Side-chain swaps in an antibody Fv against a lactoylglutathione lyase family enzyme

The target was a catechol 2,3-dioxygenase-like lactoylglutathione lyase family enzyme from Betaproteobacteria.

Target sequence: MNPLSASSVTCMLPVKDLDRARRFYEDALGLEPLGAKPDGKFIYRCGGTELALFPKPEGTKAEHTAVSFRVDHISESVAALKKRGVRFADYDFPGLKTVEHVCVLGSEKAAWFEDPEGNILCLHEDIA

Starting Fv, numbered sequentially along each chain: VH: QVQLQESGPGLVAPSQSLSITCTVSGFSLTYGIVNWVRQPPGKGLEWLGMILWADYTGYNSALKSRLSISKDNSKSQVFLKMNSLHTDDTARYYCARGKPSYIDYWGQGTTLTVSS VL: DIVLTQSPASLSASVGETVTITCRASGNTDNYLAWYQQKQGKSPQLLVYYDSILADGVPSRFSGSGSGTQYSLKINSLQPEDFGSYYCQHKLLNPFTFGGGTKLEIK

Here is the predicted structure of the unmutated complex.
Amino acid sequence: MNPLSASSVTCMLPVKDLDRARRFYEDALGLEPLGAKPDGKFIYRCGGTELALFPKPEGTKAEHTAVSFRVDHISESVAALKKRGVRFADYDFPGLKTVEHVCVLGSEKAAWFEDPEGNILCLHEDIA
Amino acid sequence: QVQLQESGPGLVAPSQSLSITCTVSGFSLTYGIVNWVRQPPGKGLEWLGMILWADYTGYNSALKSRLSISKDNSKSQVFLKMNSLHTDDTARYYCARGKPSYIDYWGQGTTLTVSS
Amino acid sequence: DIVLTQSPASLSASVGETVTITCRASGNTDNYLAWYQQKQGKSPQLLVYYDSILADGVPSRFSGSGSGTQYSLKINSLQPEDFGSYYCQHKLLNPFTFGGGTKLEIK
Repeated sequence: MNPLSASSVTCMLPVKDLDRARRFYEDALGLEPLGAKPDGKFIYRCGGTELALFPKPEGTKAEHTAVSFRVDHISESVAALKKRGVRFADYDFPGLKTVEHVCVLGSEKAAWFEDPEGNILCLHEDIA
Repeated sequence: QVQLQESGPGLVAPSQSLSITCTVSGFSLTYGIVNWVRQPPGKGLEWLGMILWADYTGYNSALKSRLSISKDNSKSQVFLKMNSLHTDDTARYYCARGKPSYIDYWGQGTTLTVSS
Repeated sequence: DIVLTQSPASLSASVGETVTITCRASGNTDNYLAWYQQKQGKSPQLLVYYDSILADGVPSRFSGSGSGTQYSLKINSLQPEDFGSYYCQHKLLNPFTFGGGTKLEIK
């Protein structure tokens, strides 16, 4: 028996301003809203899983990537999100360089951005 | 609760080297971003460099040949070293915690005077 | 590299007035703009990030706006504690770039 192998995951993200966050996740990222829960969190469908925003006045203390979205064609996804107002981080450090916002990290391509709430987000594409 | 505190030599002669220590608390230095910024007397802010996770470092291109930034995660310390000091390097030096696109917490700064 | 030009370099205004400080990038940027306030003798403090979002504890009389190459910081109903220097900042590629600053003096 594999207790959680068939279970879906809900990604939980703290937000300072839920209305501001919803505009980003709905209008910029294009996520499908599933609605509010009685405890005040707001849920999106995201592929075969869910992403939940919950109000937290102090926001996130996380310094790391909170969520990474797997995409098939990262350069196309970057271009589409830029057109919707998303701004990507660029790096030109030894061992960490982005070209057109995309870097290659071994077995994957990655592109980083931020939501308006301080969460660090990523797109990744697996390299076959 | 995020705090940064700079400690440096105060006065250094020209051509010598500077070493400033930034001691941090209230956040993870392992994953956190720390910037160094200076401000000459009566002038604006000048970004010097930053250190990221996995010790990636970036520097102001005009000063890059003279700067070195490193950290010790176990001591919660970030270090700025600058070689071949000029009197024009006289400034208040800040360490500051950042996010990818902005700086949210600043230290009090420490004054460096470069004078013979 | 991209240069941030703030204007005016200095200005004087009376308590209760509304002022606007501008920040212009010399070329197109794909990054967020931040604003910092520095009171005399103090460290800078974050005022606005992500172009228009107020940092915690910043009064609503402050607002940031703009996009592309043109950005503004607006202060409605100036208060005595608002005097000091204001700096805009972009992250461009690796380095953070600051504008030259604007000194705001209260009459």

All structures and binding effects here came from computation, and none was measured.

Step 1 combined heavy W53->F, heavy S101->N and light D51->A, and predicted binding trailed far behind that of the parent sequence. In the parent, heavy W53 lay against target L96, heavy S101 hydrogen-bonded to target E114, and light D51 formed a salt bridge with target R87. Alanine cannot keep that bridge, but the variant could not be placed reliably, so the cause stayed open.

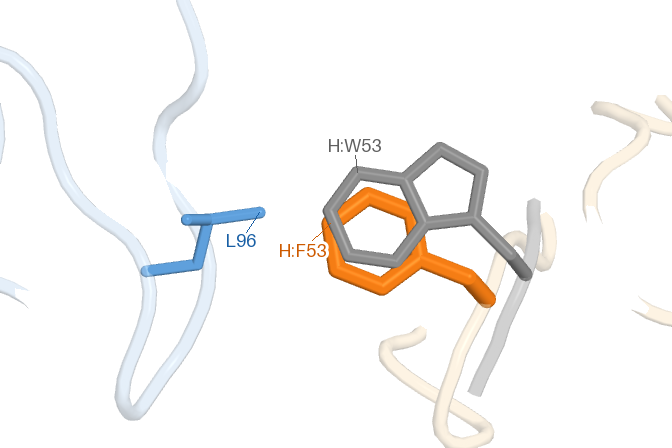
Heavy W53->F near target L96, with the old side chain gray, the new one orange and the target blue. The close-ups each come from a single predicted structure, whose polar contacts are dashed; the discussion ignores those that don't recur across predictions.

With heavy Y56->K and light D56->R in step 2, the binder was predicted to underperform the parent badly. Its position on the target was uncertain. Lysine put a charge where tyrosine had covered target F93, G95 and L96, and arginine reversed the charge that had paired with target K16. Either could have hurt.

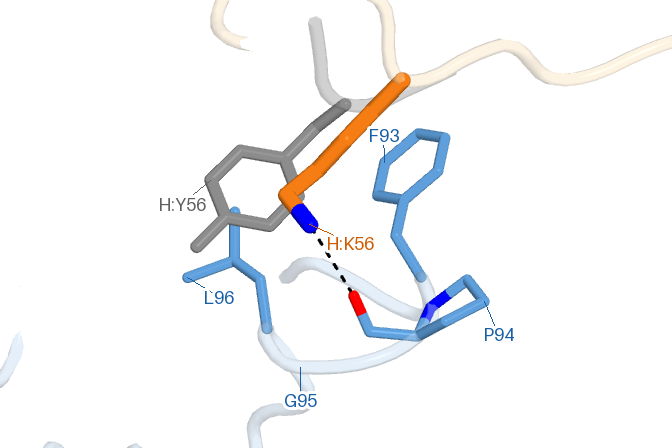
Heavy Y56->K beside target F93, P94, G95 and L96.

In silico, step 3, heavy T57->A with heavy P100->L, raised affinity. Heavy 57 only grazed target F93 and P94 with either residue. Heavy P100 had touched target E114 and I120, whereas leucine reached A89, W112, F113 and E114 and made a backbone hydrogen bond to E114. Fuller coverage of this largely nonpolar patch was the likelier explanation. Both swaps entered the parent sequence.

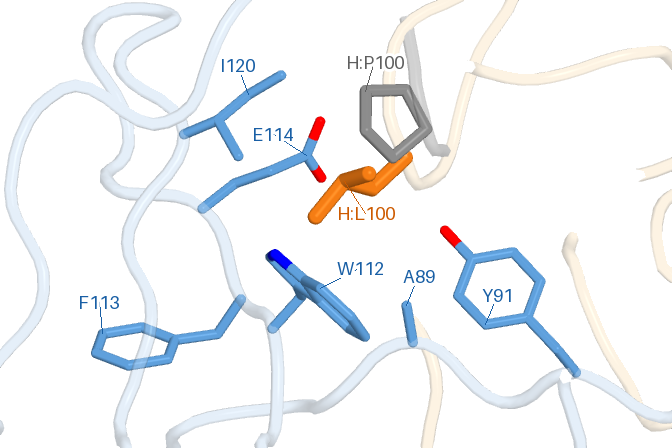
Heavy P100->L among target A89, Y91, W112, F113, E114 and I120.

In step 4, with heavy W53->I, heavy S101->N and light L93->S, predicted binding went down. Heavy W53 had by now settled against target W112, while the smaller isoleucine found no lasting partner. Heavy N101 gave up serine's hydrogen bonds to target E114, and light 93 made no stable contact either way. The lost ring and hydrogen bonds were both plausible costs, and the parent was kept.

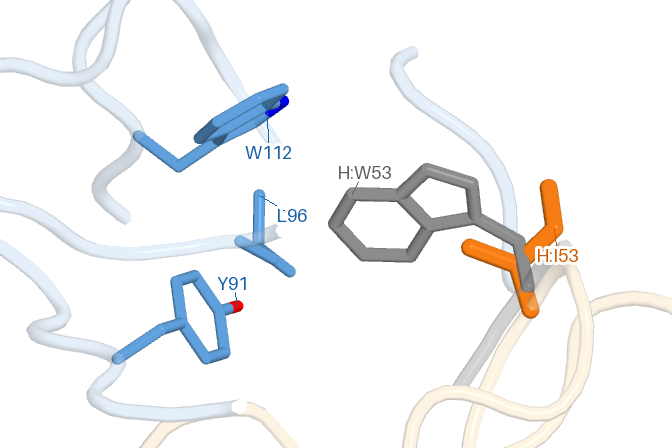
Heavy W53->I near target Y91, L96 and W112.

Step 5, heavy F27->H, heavy S101->R and light Y50->T, came out far behind the parent in the prediction. Histidine only brushed target E63, where phenylalanine had rested. Heavy R101 traded hydrogen bonds to target E114 for one to the F88 backbone. Light Y50 had covered target E114, D115 and P116 and hydrogen-bonded to E114 and the D115 backbone; the short threonine kept none of this. Weakening the hold on E114 from both chains probably contributed.

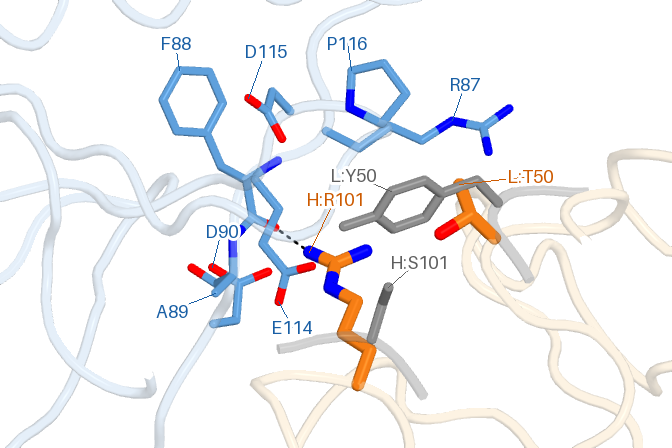
Heavy S101->R and light Y50->T near target R87, F88, A89, D90, E114, D115 and P116.

Predicted binding in step 6, with heavy Y56->V, light N31->L and light D56->I, resembled that of the parent, which stayed in place. Heavy V56 kept a nonpolar contact with target L96 and exchanged G95 for F93. Light 31 kept its backbone hydrogen bond to target R87. Light I56 lost the salt bridge to target K16 and touched E58 instead. New hydrogen bonds elsewhere, to the target backbone at K61, P116 and G118, may have offset that loss.

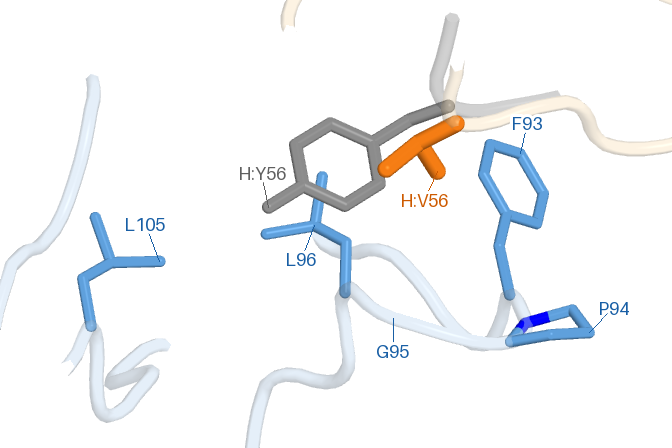
Heavy Y56->V near target F93, P94, G95, L96 and L105.

With heavy G32->D, heavy Y56->E and light D56->Q in step 7, the binder fell far short of the parent in the calculation. No dependable binding arrangement emerged. Heavy G32 had sat at the edge of target E63, where aspartate could be repelled, and heavy E56 brought charge to the nonpolar site at target G95 and L96. Light Q56 could not form a salt bridge with target K16, though step 6 had tolerated that loss.

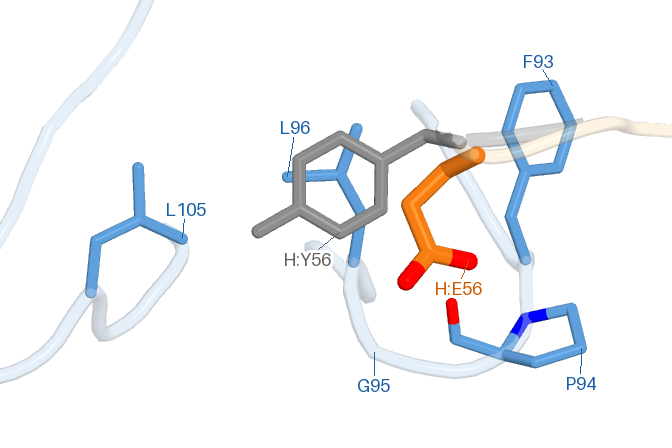
Heavy Y56->E, with the variant laid onto the earlier design's pose, near target F93, P94, G95, L96 and L105.

Step 8, heavy Y31->E with light Y49->M, sharply lowered computed affinity. The model could not settle on a complex. Heavy Y31 had lain against target E63 and H64, while light Y49, a framework residue, only skimmed target K16, R20 and P116. Replacing a ring with an acid next to E63 seemed the more likely problem.

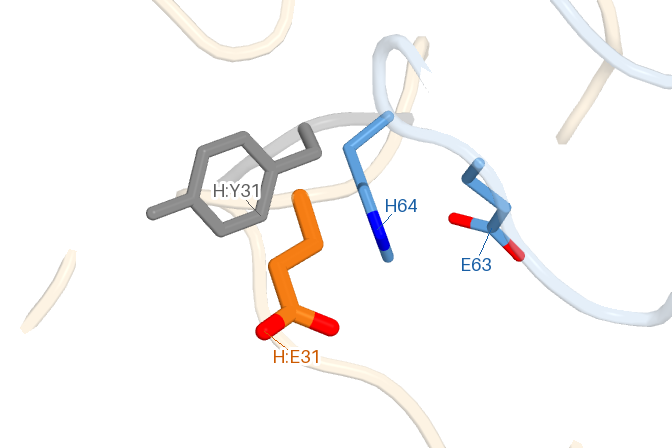
Heavy Y31->E beside target E63 and H64.

In step 9, with heavy S28->N and light Y32->F, modelled binding dropped. Heavy 28 remained on the fringe of target E63, and the light 32 ring still rested on target R87 without its hydroxyl. The contacts did not explain the drop, and neither swap was kept.

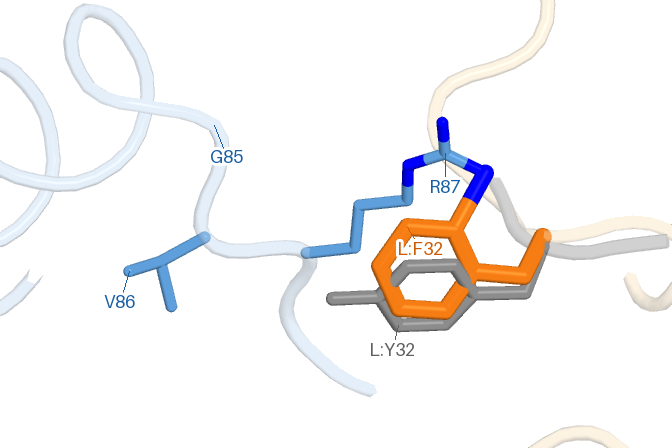
Light Y32->F near target G85, V86 and R87.

Step 10, heavy W53->F, heavy K99->R and light N31->G, was predicted to come out ahead of the parent. Phenylalanine preserved the aromatic contact with target W112, although heavy L100 lost touch with that residue. Light G31 kept the hydrogen bond to target R87, which needed only backbone. Heavy K99 had hydrogen-bonded to the target A62 backbone; arginine, with more donor groups, also reached the G118 backbone, a plausible source of the gain. All three swaps were carried forward.

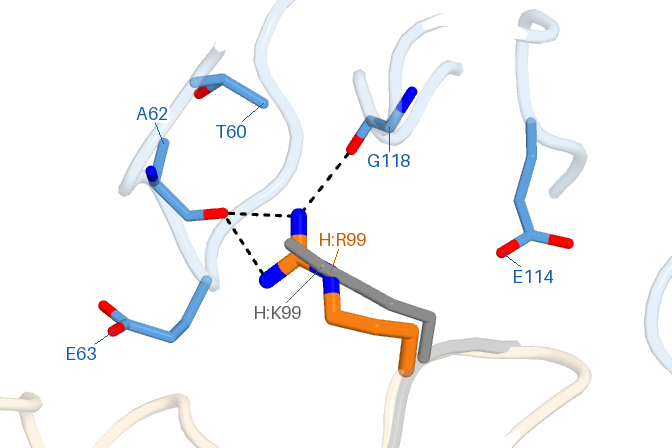
Heavy K99->R near target T60, A62, E63, E114 and G118.

Predicted binding in step 11, with heavy S101->N, light P95->T and light F96->W, surpassed that of the parent. Heavy 101 moved its hydrogen bond from target E114 to the F88 backbone. Heavy R99 released target A62 and formed salt bridges with E63 and E114, and heavy F53 shifted from target W112 to L96. Neither light position held a contact before or after, so any effect of theirs was probably indirect. Heavy S101->N had been part of losing variants in steps 1 and 4; it may have suited this background because R99 could take over E114. This variant became the parent.

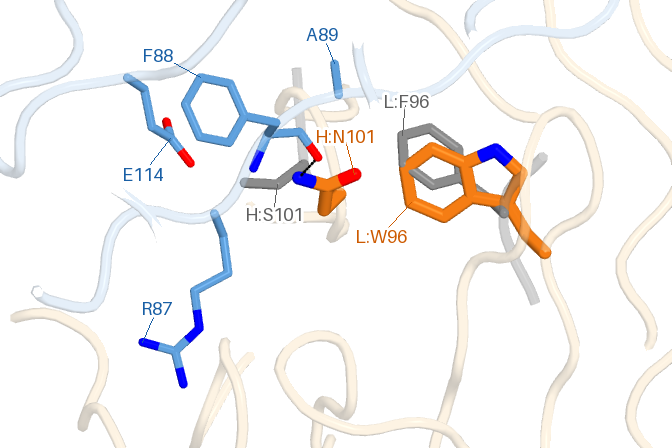
Heavy S101->N and light F96->W, with target R87, F88, A89 and E114.

With heavy F27->R, heavy G58->R and light D56->G in step 12, the modelled binder greatly underperformed the parent. Heavy R27 replaced a ring contact at target E63 with a salt bridge and also engaged K61. Heavy R58 reached target F93 and the D92 backbone, where glycine had made little contact. However, light G56 lost the salt bridges to target K16 and R20, heavy R99 lost E63, and heavy N101 lost F88. The added arginine at heavy 27 may simply have competed with R99 for the same acid.

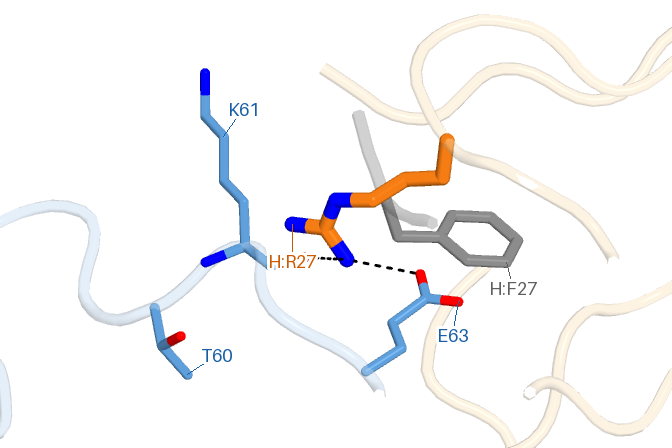
Heavy F27->R near target T60, K61 and E63.

In silico, step 13, heavy G98->A, light I53->L and light L92->Y, left affinity about the same. None of these positions engaged the target consistently before or after, which fitted the outcome. Heavy L100 regained contact with target W112 to no evident benefit, and the parent was retained.

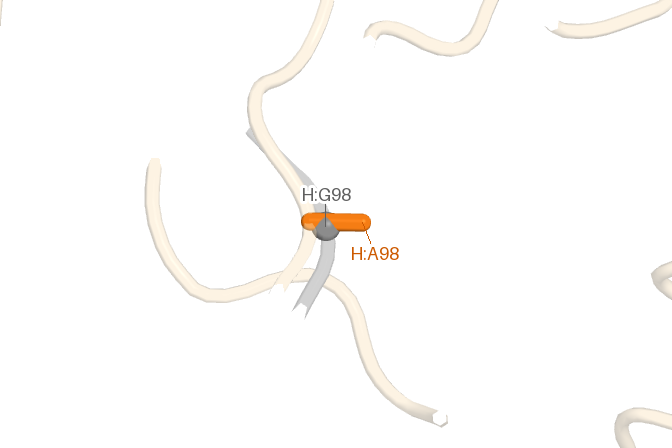
Heavy G98->A, with no target residue close enough to be drawn.

In step 14, with heavy Y31->R, heavy Y56->E and heavy L100->I, predicted binding went down steeply. Heavy R31 touched target E63 without forming a salt bridge and lost H64. Heavy E56 kept target F93 but lost L96, again a charge at a nonpolar site. Heavy I100 held target A89 and F113 but exchanged I120 for E114. Heavy R99, N101 and Y102 also lost contacts with target E63, F88 and E114 respectively, suggesting that the whole CDR-H3 loop had been disturbed.

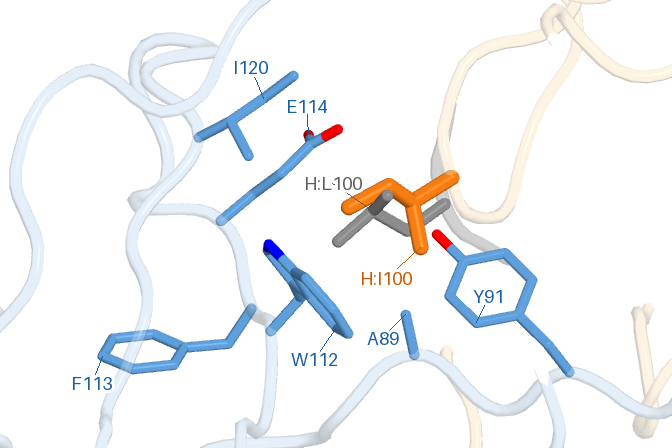
Heavy L100->I among target A89, Y91, W112, F113, E114 and I120.

Step 15, heavy L100->V, light Y50->L and light N94->L, finished well behind the parent in the prediction. The shorter valine kept target A89 and engaged E114, but no longer reached F113 or I120. Light Y50 had both touched and hydrogen-bonded to target R87 and E114, whereas leucine met only P116. Light L94 added contact with target Y91 but gave up asparagine's hydrogen bond to the D92 backbone. Nonpolar contact apparently did not make up for the lost hydrogen bonds and reach.

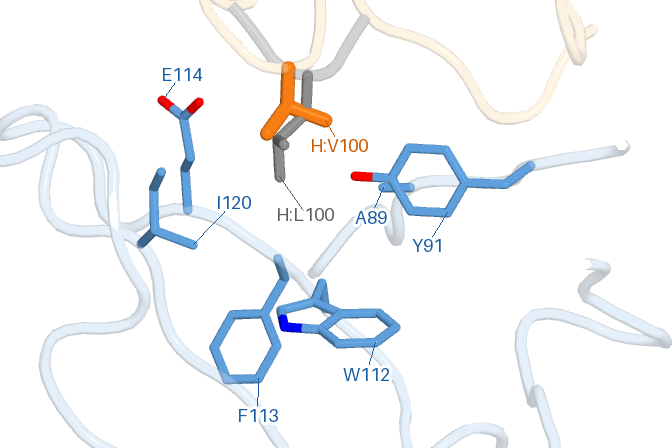
Heavy L100->V among target A89, Y91, W112, F113, E114 and I120.

Computed binding in step 16, with heavy R99->K, light G31->V and light D56->R, trailed that of the parent by a wide margin. Lysine returned to the target A62 backbone, abandoning arginine's bonds to E63, E114 and G118, so positive charge alone seemed insufficient. Heavy N101 and Y102 lost their hydrogen bonds too. Light V31 kept the backbone bond to target R87, while light R56 lost the bridges to the like-charged target K16 and R20 and only grazed P57.

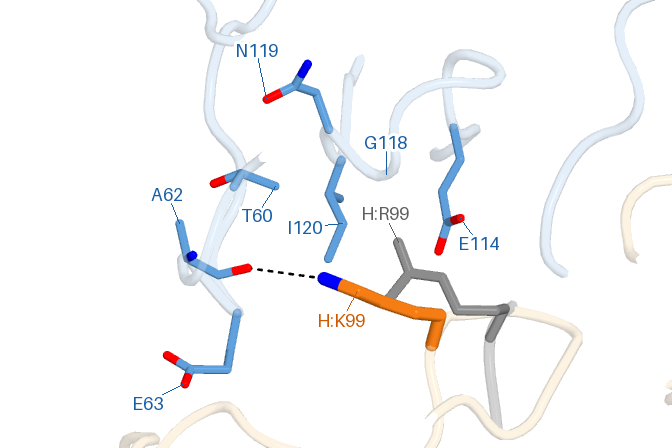
Heavy R99->K near target T60, A62, E63, E114, G118, N119 and I120.

The best design was the step 11 variant, carrying heavy W53->F, T57->A, K99->R, P100->L and S101->N, with light N31->G, P95->T and F96->W. It was predicted to bind far better than the start, with a confidently modelled interface.

Final sequence: VH: QVQLQESGPGLVAPSQSLSITCTVSGFSLTYGIVNWVRQPPGKGLEWLGMILFADYAGYNSALKSRLSISKDNSKSQVFLKMNSLHTDDTARYYCARGRLNYIDYWGQGTTLTVSS VL: DIVLTQSPASLSASVGETVTITCRASGNTDGYLAWYQQKQGKSPQLLVYYDSILADGVPSRFSGSGSGTQYSLKINSLQPEDFGSYYCQHKLLNTWTFGGGTKLEIK

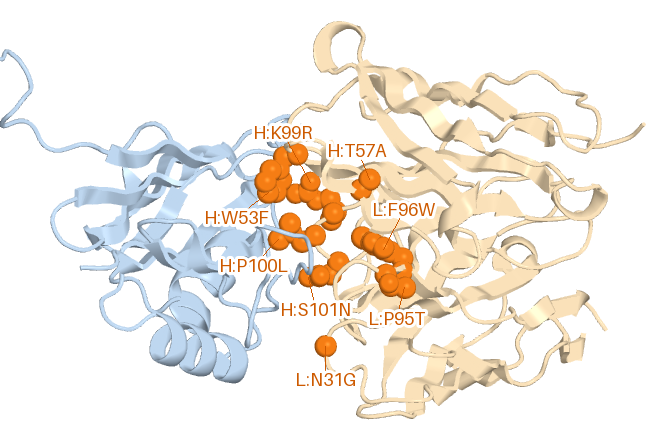
The whole final complex, with the target pale blue, the binder pale orange and side chains that differ from the start as orange spheres.

Although no swap was tried alone, the predictions favored a consistent arrangement. Target E63 and E114 were best met by arginine at heavy 99, supported by heavy R97 and rings at heavy 27 and 31 around E63, and by tyrosines at heavy 102 and light 50 on E114. Target A89, F113 and I120 suited leucine at heavy 100. Target Y91, F93 and L96 called for nonpolar side chains at heavy 50, 52, 53 and 56, with an aromatic preferred at 53. Along target R87 to D92, the favored design made hydrogen bonds to the backbone from heavy N101 and light Y32, K91 and N94. Aspartate at light 56 complemented target K16 and R20, though one variant with isoleucine held level.

The predictions argued against charge at heavy 56, acids or extra arginines near target E63, beta-branched residues at heavy 100, smaller replacements for light Y50, and arginine at light 56.